Engineer: The target is a glutaredoxin family protein from Psychrobacter: MYDDNIEVLRARVIAASTSLNSTENNNQWWLLGTSGCHLCDIAEQILAQFQSVQPITYQNVDIAEFDEALMMDFATSIPVILTPSKRLDYPFSVMDLQQLLAHN

The starting binder is a nanobody: QVQLVETGGGLVQAGGSLRLSCAASGNISSLNRMGWYRQAPGKQRELVAAIKRSGSTRYADSVQGRFTISRDNAKNAVYLQMNSLTPEDTAVYFCNAIRIDRSSGPPIYPYWGQGTQVTVSS

Computed backbone of the complex, before any changes:
Amino acid sequence: MYDDNIEVLRARVIAASTSLNSTENNNQWWLLGTSGCHLCDIAEQILAQFQSVQPITYQNVDIAEFDEALMMDFATSIPVILTPSKRLDYPFSVMDLQQLLAHN
Amino acid sequence: QVQLVETGGGLVQAGGSLRLSCAASGNISSLNRMGWYRQAPGKQRELVAAIKRSGSTRYADSVQGRFTISRDNAKNAVYLQMNSLTPEDTAVYFCNAIRIDRSSGPPIYPYWGQGTQVTVSS
Repeated sequence: MYDDNIEVLRARVIAASTSLNSTENNNQWWLLGTSGCHLCDIAEQILAQFQSVQPITYQNVDIAEFDEALMMDFATSIPVILTPSKRLDYPFSVMDLQQLLAHN
Repeated sequence: QVQLVETGGGLVQAGGSLRLSCAASGNISSLNRMGWYRQAPGKQRELVAAIKRSGSTRYADSVQGRFTISRDNAKNAVYLQMNSLTPEDTAVYFCNAIRIDRSSGPPIYPYWGQGTQVTVSS
């Protein structure tokens, strides 16, 4: 069952971001982060490893685009993976990504 | 620890140009977003333009194509070039910066300048 909070959160992110393609389906994974975030760079490396074995795509989203209230939802947690149904906060491994892809 | 001081405001005729400058007392290269907001009498403060640490920019629809935000890390400054000004652009313009650091408390540090008046006469 999808978490109702995630659907609301994704809608807020779309509204607050200019980096998301307005014509793109809401089925993509997003990696929420910002520039100068060392852990966000590590998360990109983990996602690259996962992509070598699973054909997923994701888009980087810079939380610096958000209003301050929405930034606060993520500022202590980035990097965060936000899927259409789940939120996954760092730390995470390739195994956690596999479980996320299986939708639980 | 960052202090922001705006300059370049003033009176200008419609169709004219102004360049606003925002000098920072700290190193702006680490700030995640810098930008300009404006507030006209009786209205809420609104975002005019922003530039992220990556260099990417965002503009309010009302200024797209007329205003350009830029950053000069060597001079520790952010600029707003305003062309084709109209009376609707009359407002106090504020420089703003945001630092995001997940390890600090608070993790979001907004900084504001004192504002500079821009008046566009017909």

Where do they meet?

Analyst: The binder's CDR3 lies against a largely nonpolar target patch around I63, M71, M72 and A75. CDR1 reaches target T34, S35, A64 and F66, while CDR2 spans target A16, T18, S35, D62 and E65. Numbering is sequential along each chain and follows no antibody scheme. All structures and binding changes here come from computed predictions, not measurements.

Engineer: What does R53K/R102K, in CDR2 and CDR3, do to this starting parent?

Analyst: It is expected to reduce affinity sharply. Binder R53 hydrogen-bonds to the backbone of target S35, and binder R102 to that of target T76 and I78. Lysine keeps the charge but lacks arginine's broad array of donors. The variant has no reliable pose, and this trial cannot separate the edits.

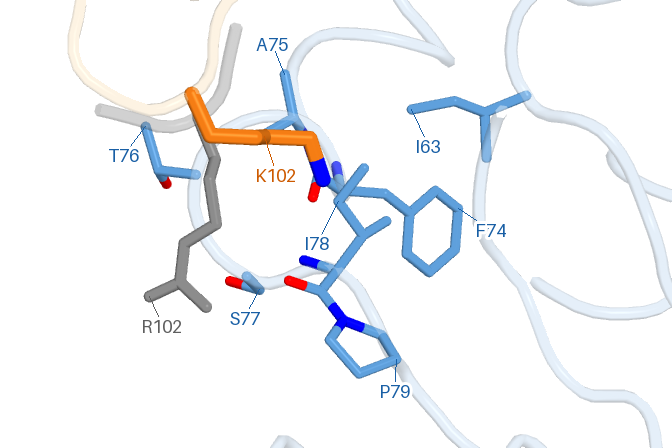
R102K overlaid on the parent's pose near target T76 and I78, with the old side chain gray, the new one orange and target residues blue. Here and below, any dashes link polar atoms that lie close in one sampled model; some don't hold up in repeat predictions, and the text doesn't count them.

Engineer: And I100L in CDR3?

Analyst: That is expected to reduce affinity greatly. Binder I100 nestles among target T34, I63, A64 and M71. Leucine is the same size but branches farther from the backbone, so shape probably matters, though its placement is uncertain.

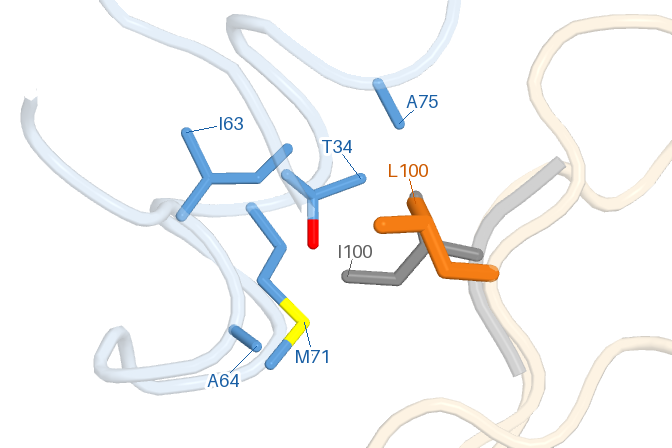
I100L on the parent's pose, among target T34, I63, A64 and M71.

Engineer: How about R33F/R58L, in CDR1 and CDR2?

Analyst: A large reduction in affinity is expected. Binder R33 hydrogen-bonds to the target backbone at A64 and F66, and binder R58 does so at target A16. Neither nonpolar side chain can donate those bonds, which may be why no convincing complex emerges.

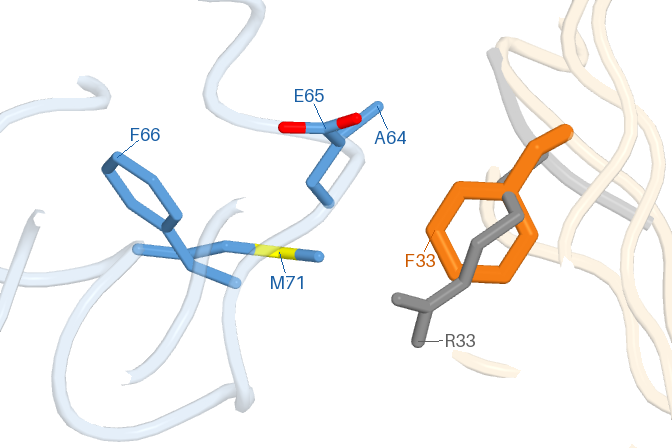
R33F on the parent's pose, beside target A64, E65 and F66.

Engineer: What happens with I98F in CDR3?

Analyst: It is expected to reduce affinity steeply. Binder I98 rests against target M71. A rigid ring may be too bulky there, but the pose is too uncertain to establish a clash.

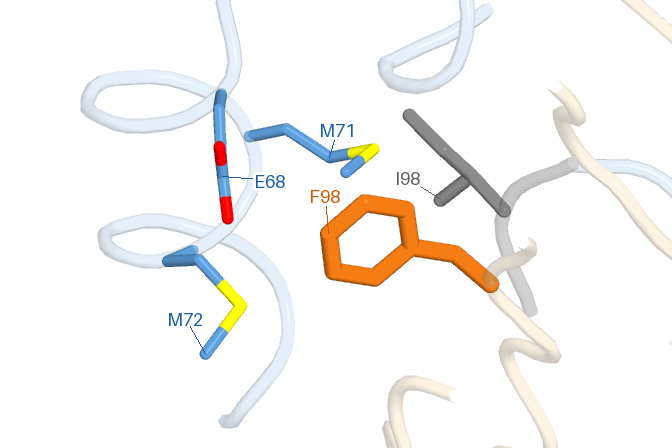
I98F near target E68, M71 and M72.

Engineer: And R58Y/R102V?

Analyst: Expected affinity is much reduced, with no dependable pose. Tyrosine changes the donor geometry available to target A16, while valine is probably too short to reach target L39 and has no side-chain donor for target T76 or I78. Either edit could be responsible.

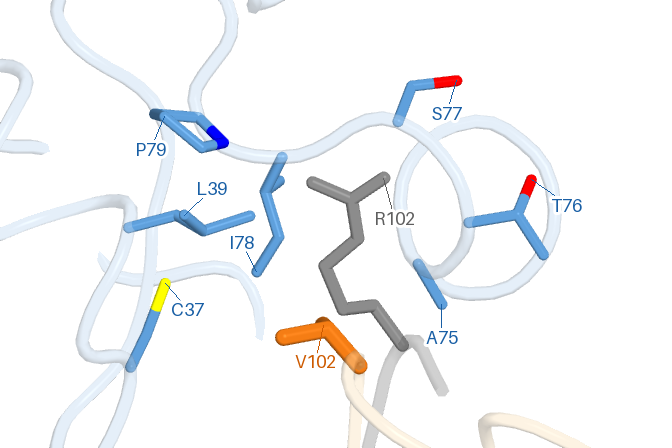
R102V with target L39, T76 and I78.

Engineer: What about R102Q/I108V, both in CDR3?

Analyst: The pair is expected to reduce affinity severely. Glutamine is shorter than arginine and neutral, and valine trims a carbon from binder I108, which covers target M71, M72 and A75. Both could loosen the loop's fit, though the new contacts are unresolved.

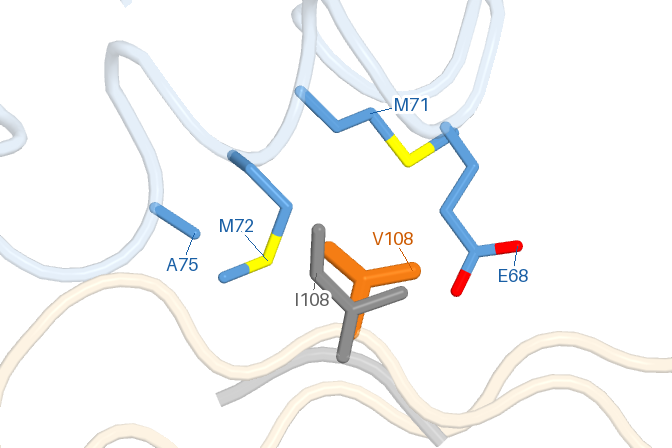
I108V on the parent's pose, against target M71, M72 and A75.

Engineer: How does S54G/R102K fare?

Analyst: It is expected to reduce affinity greatly, leaving no trustworthy pose. Binder S54, in CDR2, only grazes target S35. That casts suspicion on the recurring R102K, although glycine could also make CDR2 too flexible.

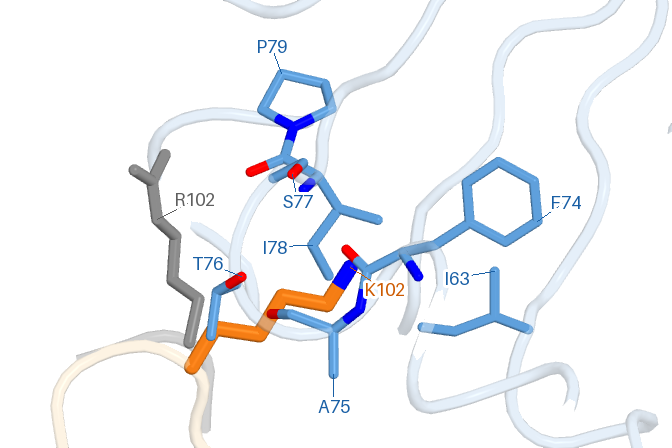
R102K on the parent's pose, near target T76, S77 and I78.

Engineer: And K52N in CDR2?

Analyst: This edit is expected to enhance affinity, and the variant becomes the parent. Binder K52 forms a salt bridge with target E65, whereas asparagine hydrogen-bonds to both target D62 and E65. The shorter side chain may fit better despite losing its charge. Elsewhere, binder R58 gains packing against target A16, and binder R53 loses its bond to target S35.

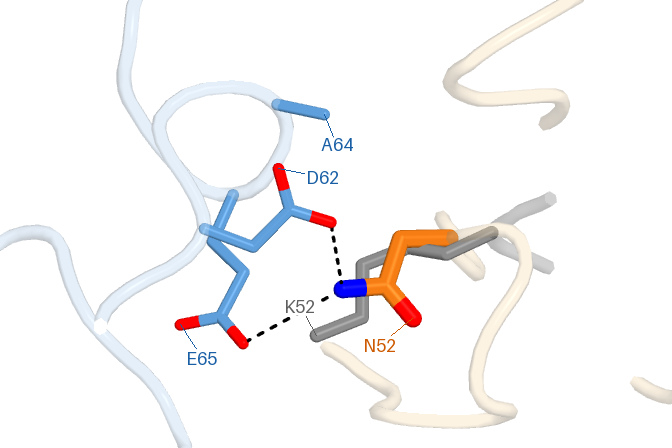
K52N beside target D62, A64 and E65.

Engineer: What does R58M/R102W do to that parent?

Analyst: It is expected to reduce affinity substantially. In this parent the two arginines bond to the target backbone at A16, E65 and I78. Methionine and tryptophan offer mostly nonpolar bulk, apparently a poor substitute, and the binder cannot be placed with confidence.

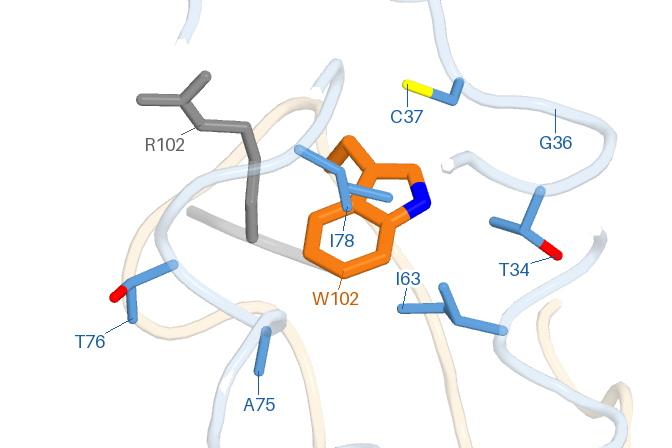
R102W near target C37, T76 and I78.

Engineer: And R33Y/P107D, in CDR1 and CDR3?

Analyst: Much lower affinity is expected, again without a settled pose. Tyrosine may not reproduce arginine's bonds to target A64 and F66. Aspartate replaces a rigid proline lying on target A75 and T76, and could bury an unpaired charge.

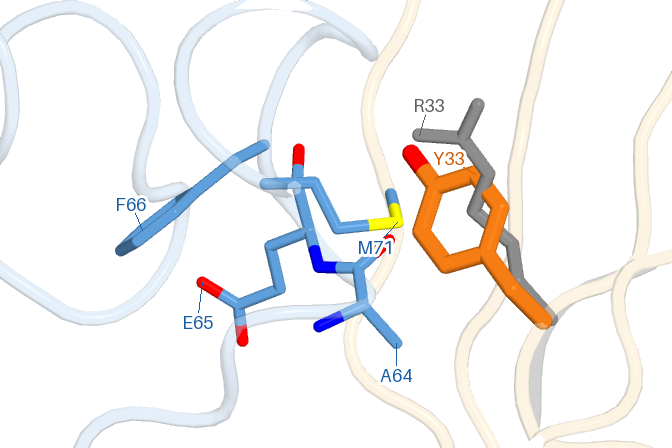
R33Y on the parent's pose, beside target A64, E65 and F66.

Engineer: What about N52F/S56R, both in CDR2?

Analyst: Together they are expected to enhance affinity, and both carry forward. Binder F52 trades asparagine's hydrogen bonds for packing against target A64 and E65. Binder R56 gives up serine's bond to target E65 and only brushes target T18, S19 and E65. The ring's packing may outweigh the lost bonds, but neither edit is isolated.

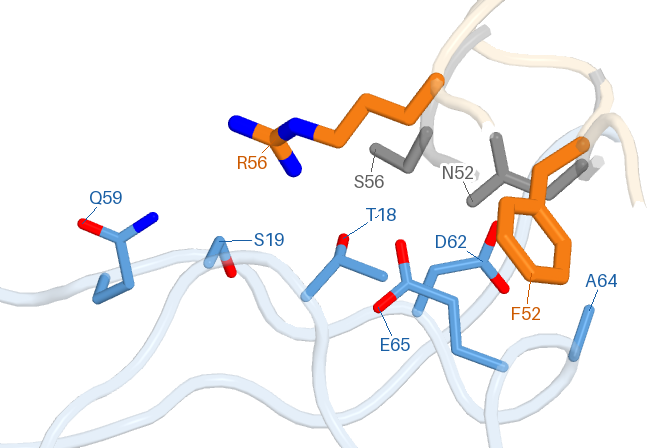
N52F/S56R with target T18, S19, D62, A64 and E65.

Engineer: How does I100L/R102Q compare?

Analyst: It is expected to reduce affinity markedly. Binder L100 keeps isoleucine's four neighbours. Binder Q102 bonds to and packs against target I78 but loses target L39 and T76, while binder R53 regains its bond to target S35. Glutamine's shorter reach may contribute, yet I100L is unfavorable alone in the starting design, for reasons these contacts do not reveal.

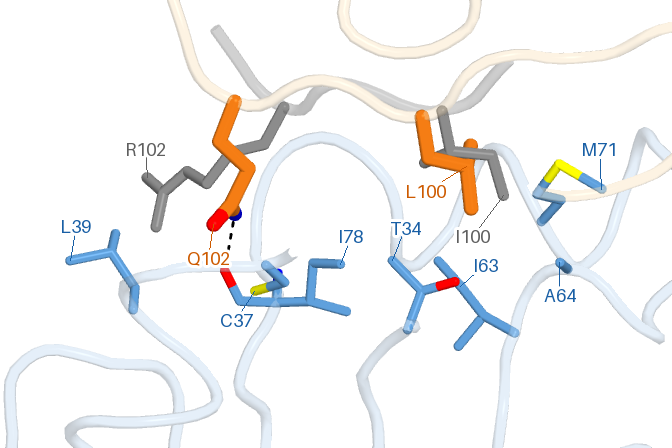
I100L/R102Q among target T34, L39, I63, M71 and I78.

Engineer: And R53K/G105R, in CDR2 and CDR3?

Analyst: Enhanced affinity is expected, making this the parent. Binder K53 lies against target S35 as arginine does, and binder position 105 has no stable contact before or after. Binder N32 gains a hydrogen bond to target S35, which may help, but the credit cannot be assigned. The result also suggests that R102K is the costlier edit in the first trial.

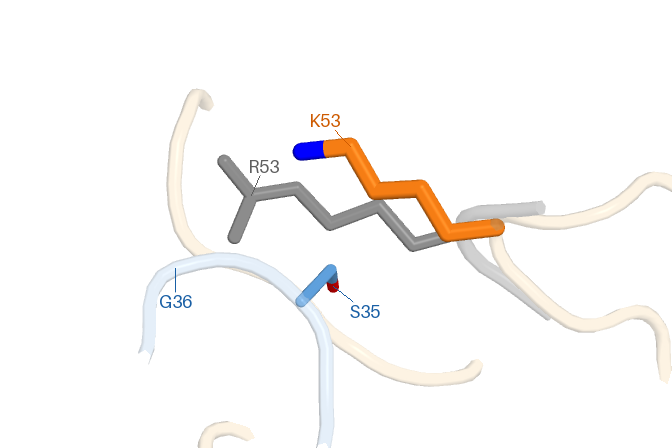
R53K beside target S35 and G36.

Engineer: What happens with R56L/R58F?

Analyst: These edits are expected to reduce affinity sharply. Binder R56 now rests on target T18 and S19, while binder R58 packs against target A16 and T18 and bonds to the A16 backbone. Losing that donor and both charges may explain why no clear pose remains.

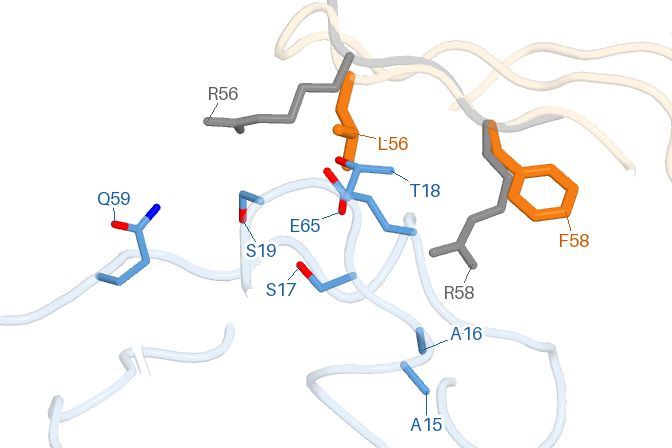
R56L/R58F on the parent's pose, near target A16, T18, S19 and E65.

Engineer: And R56K/I108Y?

Analyst: A large drop in affinity is expected. Binder K56 only skims target T18, S19 and E65. Binder Y108 keeps target M71 and reaches target E68 but leaves M72 and A75, suggesting that the ring fits this patch poorly. Binder N32 also loses its added bond to target S35.

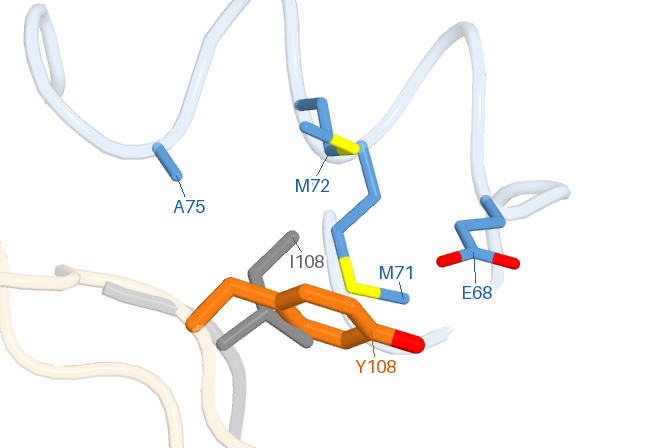
I108Y with target E68, M71, M72 and A75.

Engineer: How about R56F/T57M in CDR2?

Analyst: It is expected to reduce affinity greatly, which the contacts do not explain. Binder F56 still lies on target T18 and S19, and binder M57, like threonine, hardly meets target T18. Losing a positive charge near target E65 is one possibility.

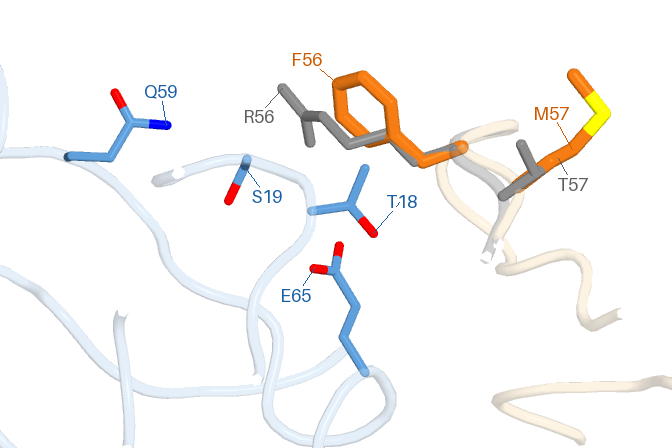
R56F/T57M near target T18, S19 and E65.

Engineer: And F52G?

Analyst: This edit is expected to reduce affinity steeply. Glycine loses the packing against target A64 and E65 and makes no lasting contact in its place. That supports a role for the ring, although added flexibility may also hurt.

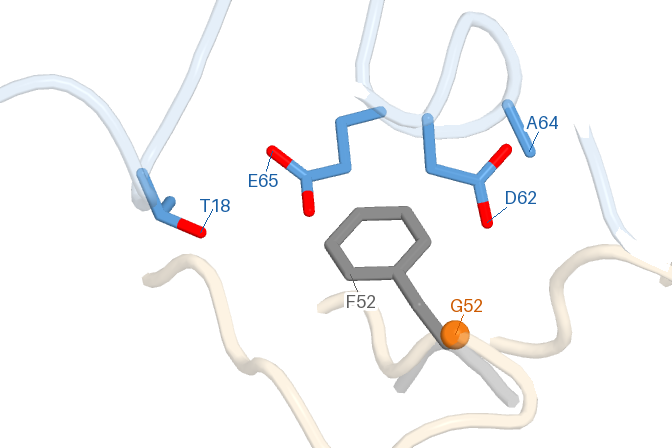
F52G beside target D62, A64 and E65.

Engineer: Which design is best overall?

Analyst: The one carrying K52F/R53K/S56R/G105R, which together are expected to enhance affinity greatly over the start. Its interface is predicted with confidence, and its sequence is: QVQLVETGGGLVQAGGSLRLSCAASGNISSLNRMGWYRQAPGKQRELVAAIFKSGRTRYADSVQGRFTISRDNAKNAVYLQMNSLTPEDTAVYFCNAIRIDRSSRPPIYPYWGQGTQVTVSS

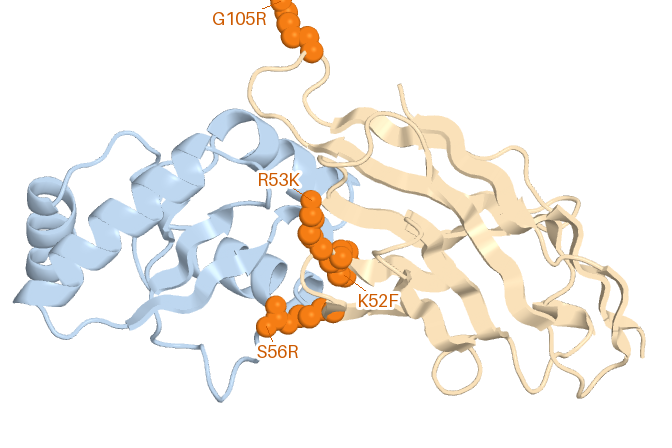
The final complex, with the target pale blue, the binder pale orange and side chains that differ from the start as orange spheres.

Engineer: What does this target want from a binder?

Analyst: The predictions favor a closely fitted nonpolar core ringed by hydrogen bonds to the target backbone. Binder I98, I100, P107 and I108 cover the patch around target M71. Arginines at binder positions 33, 58 and 102 supply long-reaching donors, though the evidence for them comes from paired edits, and binder N32 bonds to target T34 and S35.

In CDR2, they favor phenylalanine at 52 against target A64 and E65, together with arginine at binder 56, and they accept lysine at binder 53. They argue against reshaping the core isoleucines, replacing the backbone-binding arginines, or stripping binder position 52 of its side chain.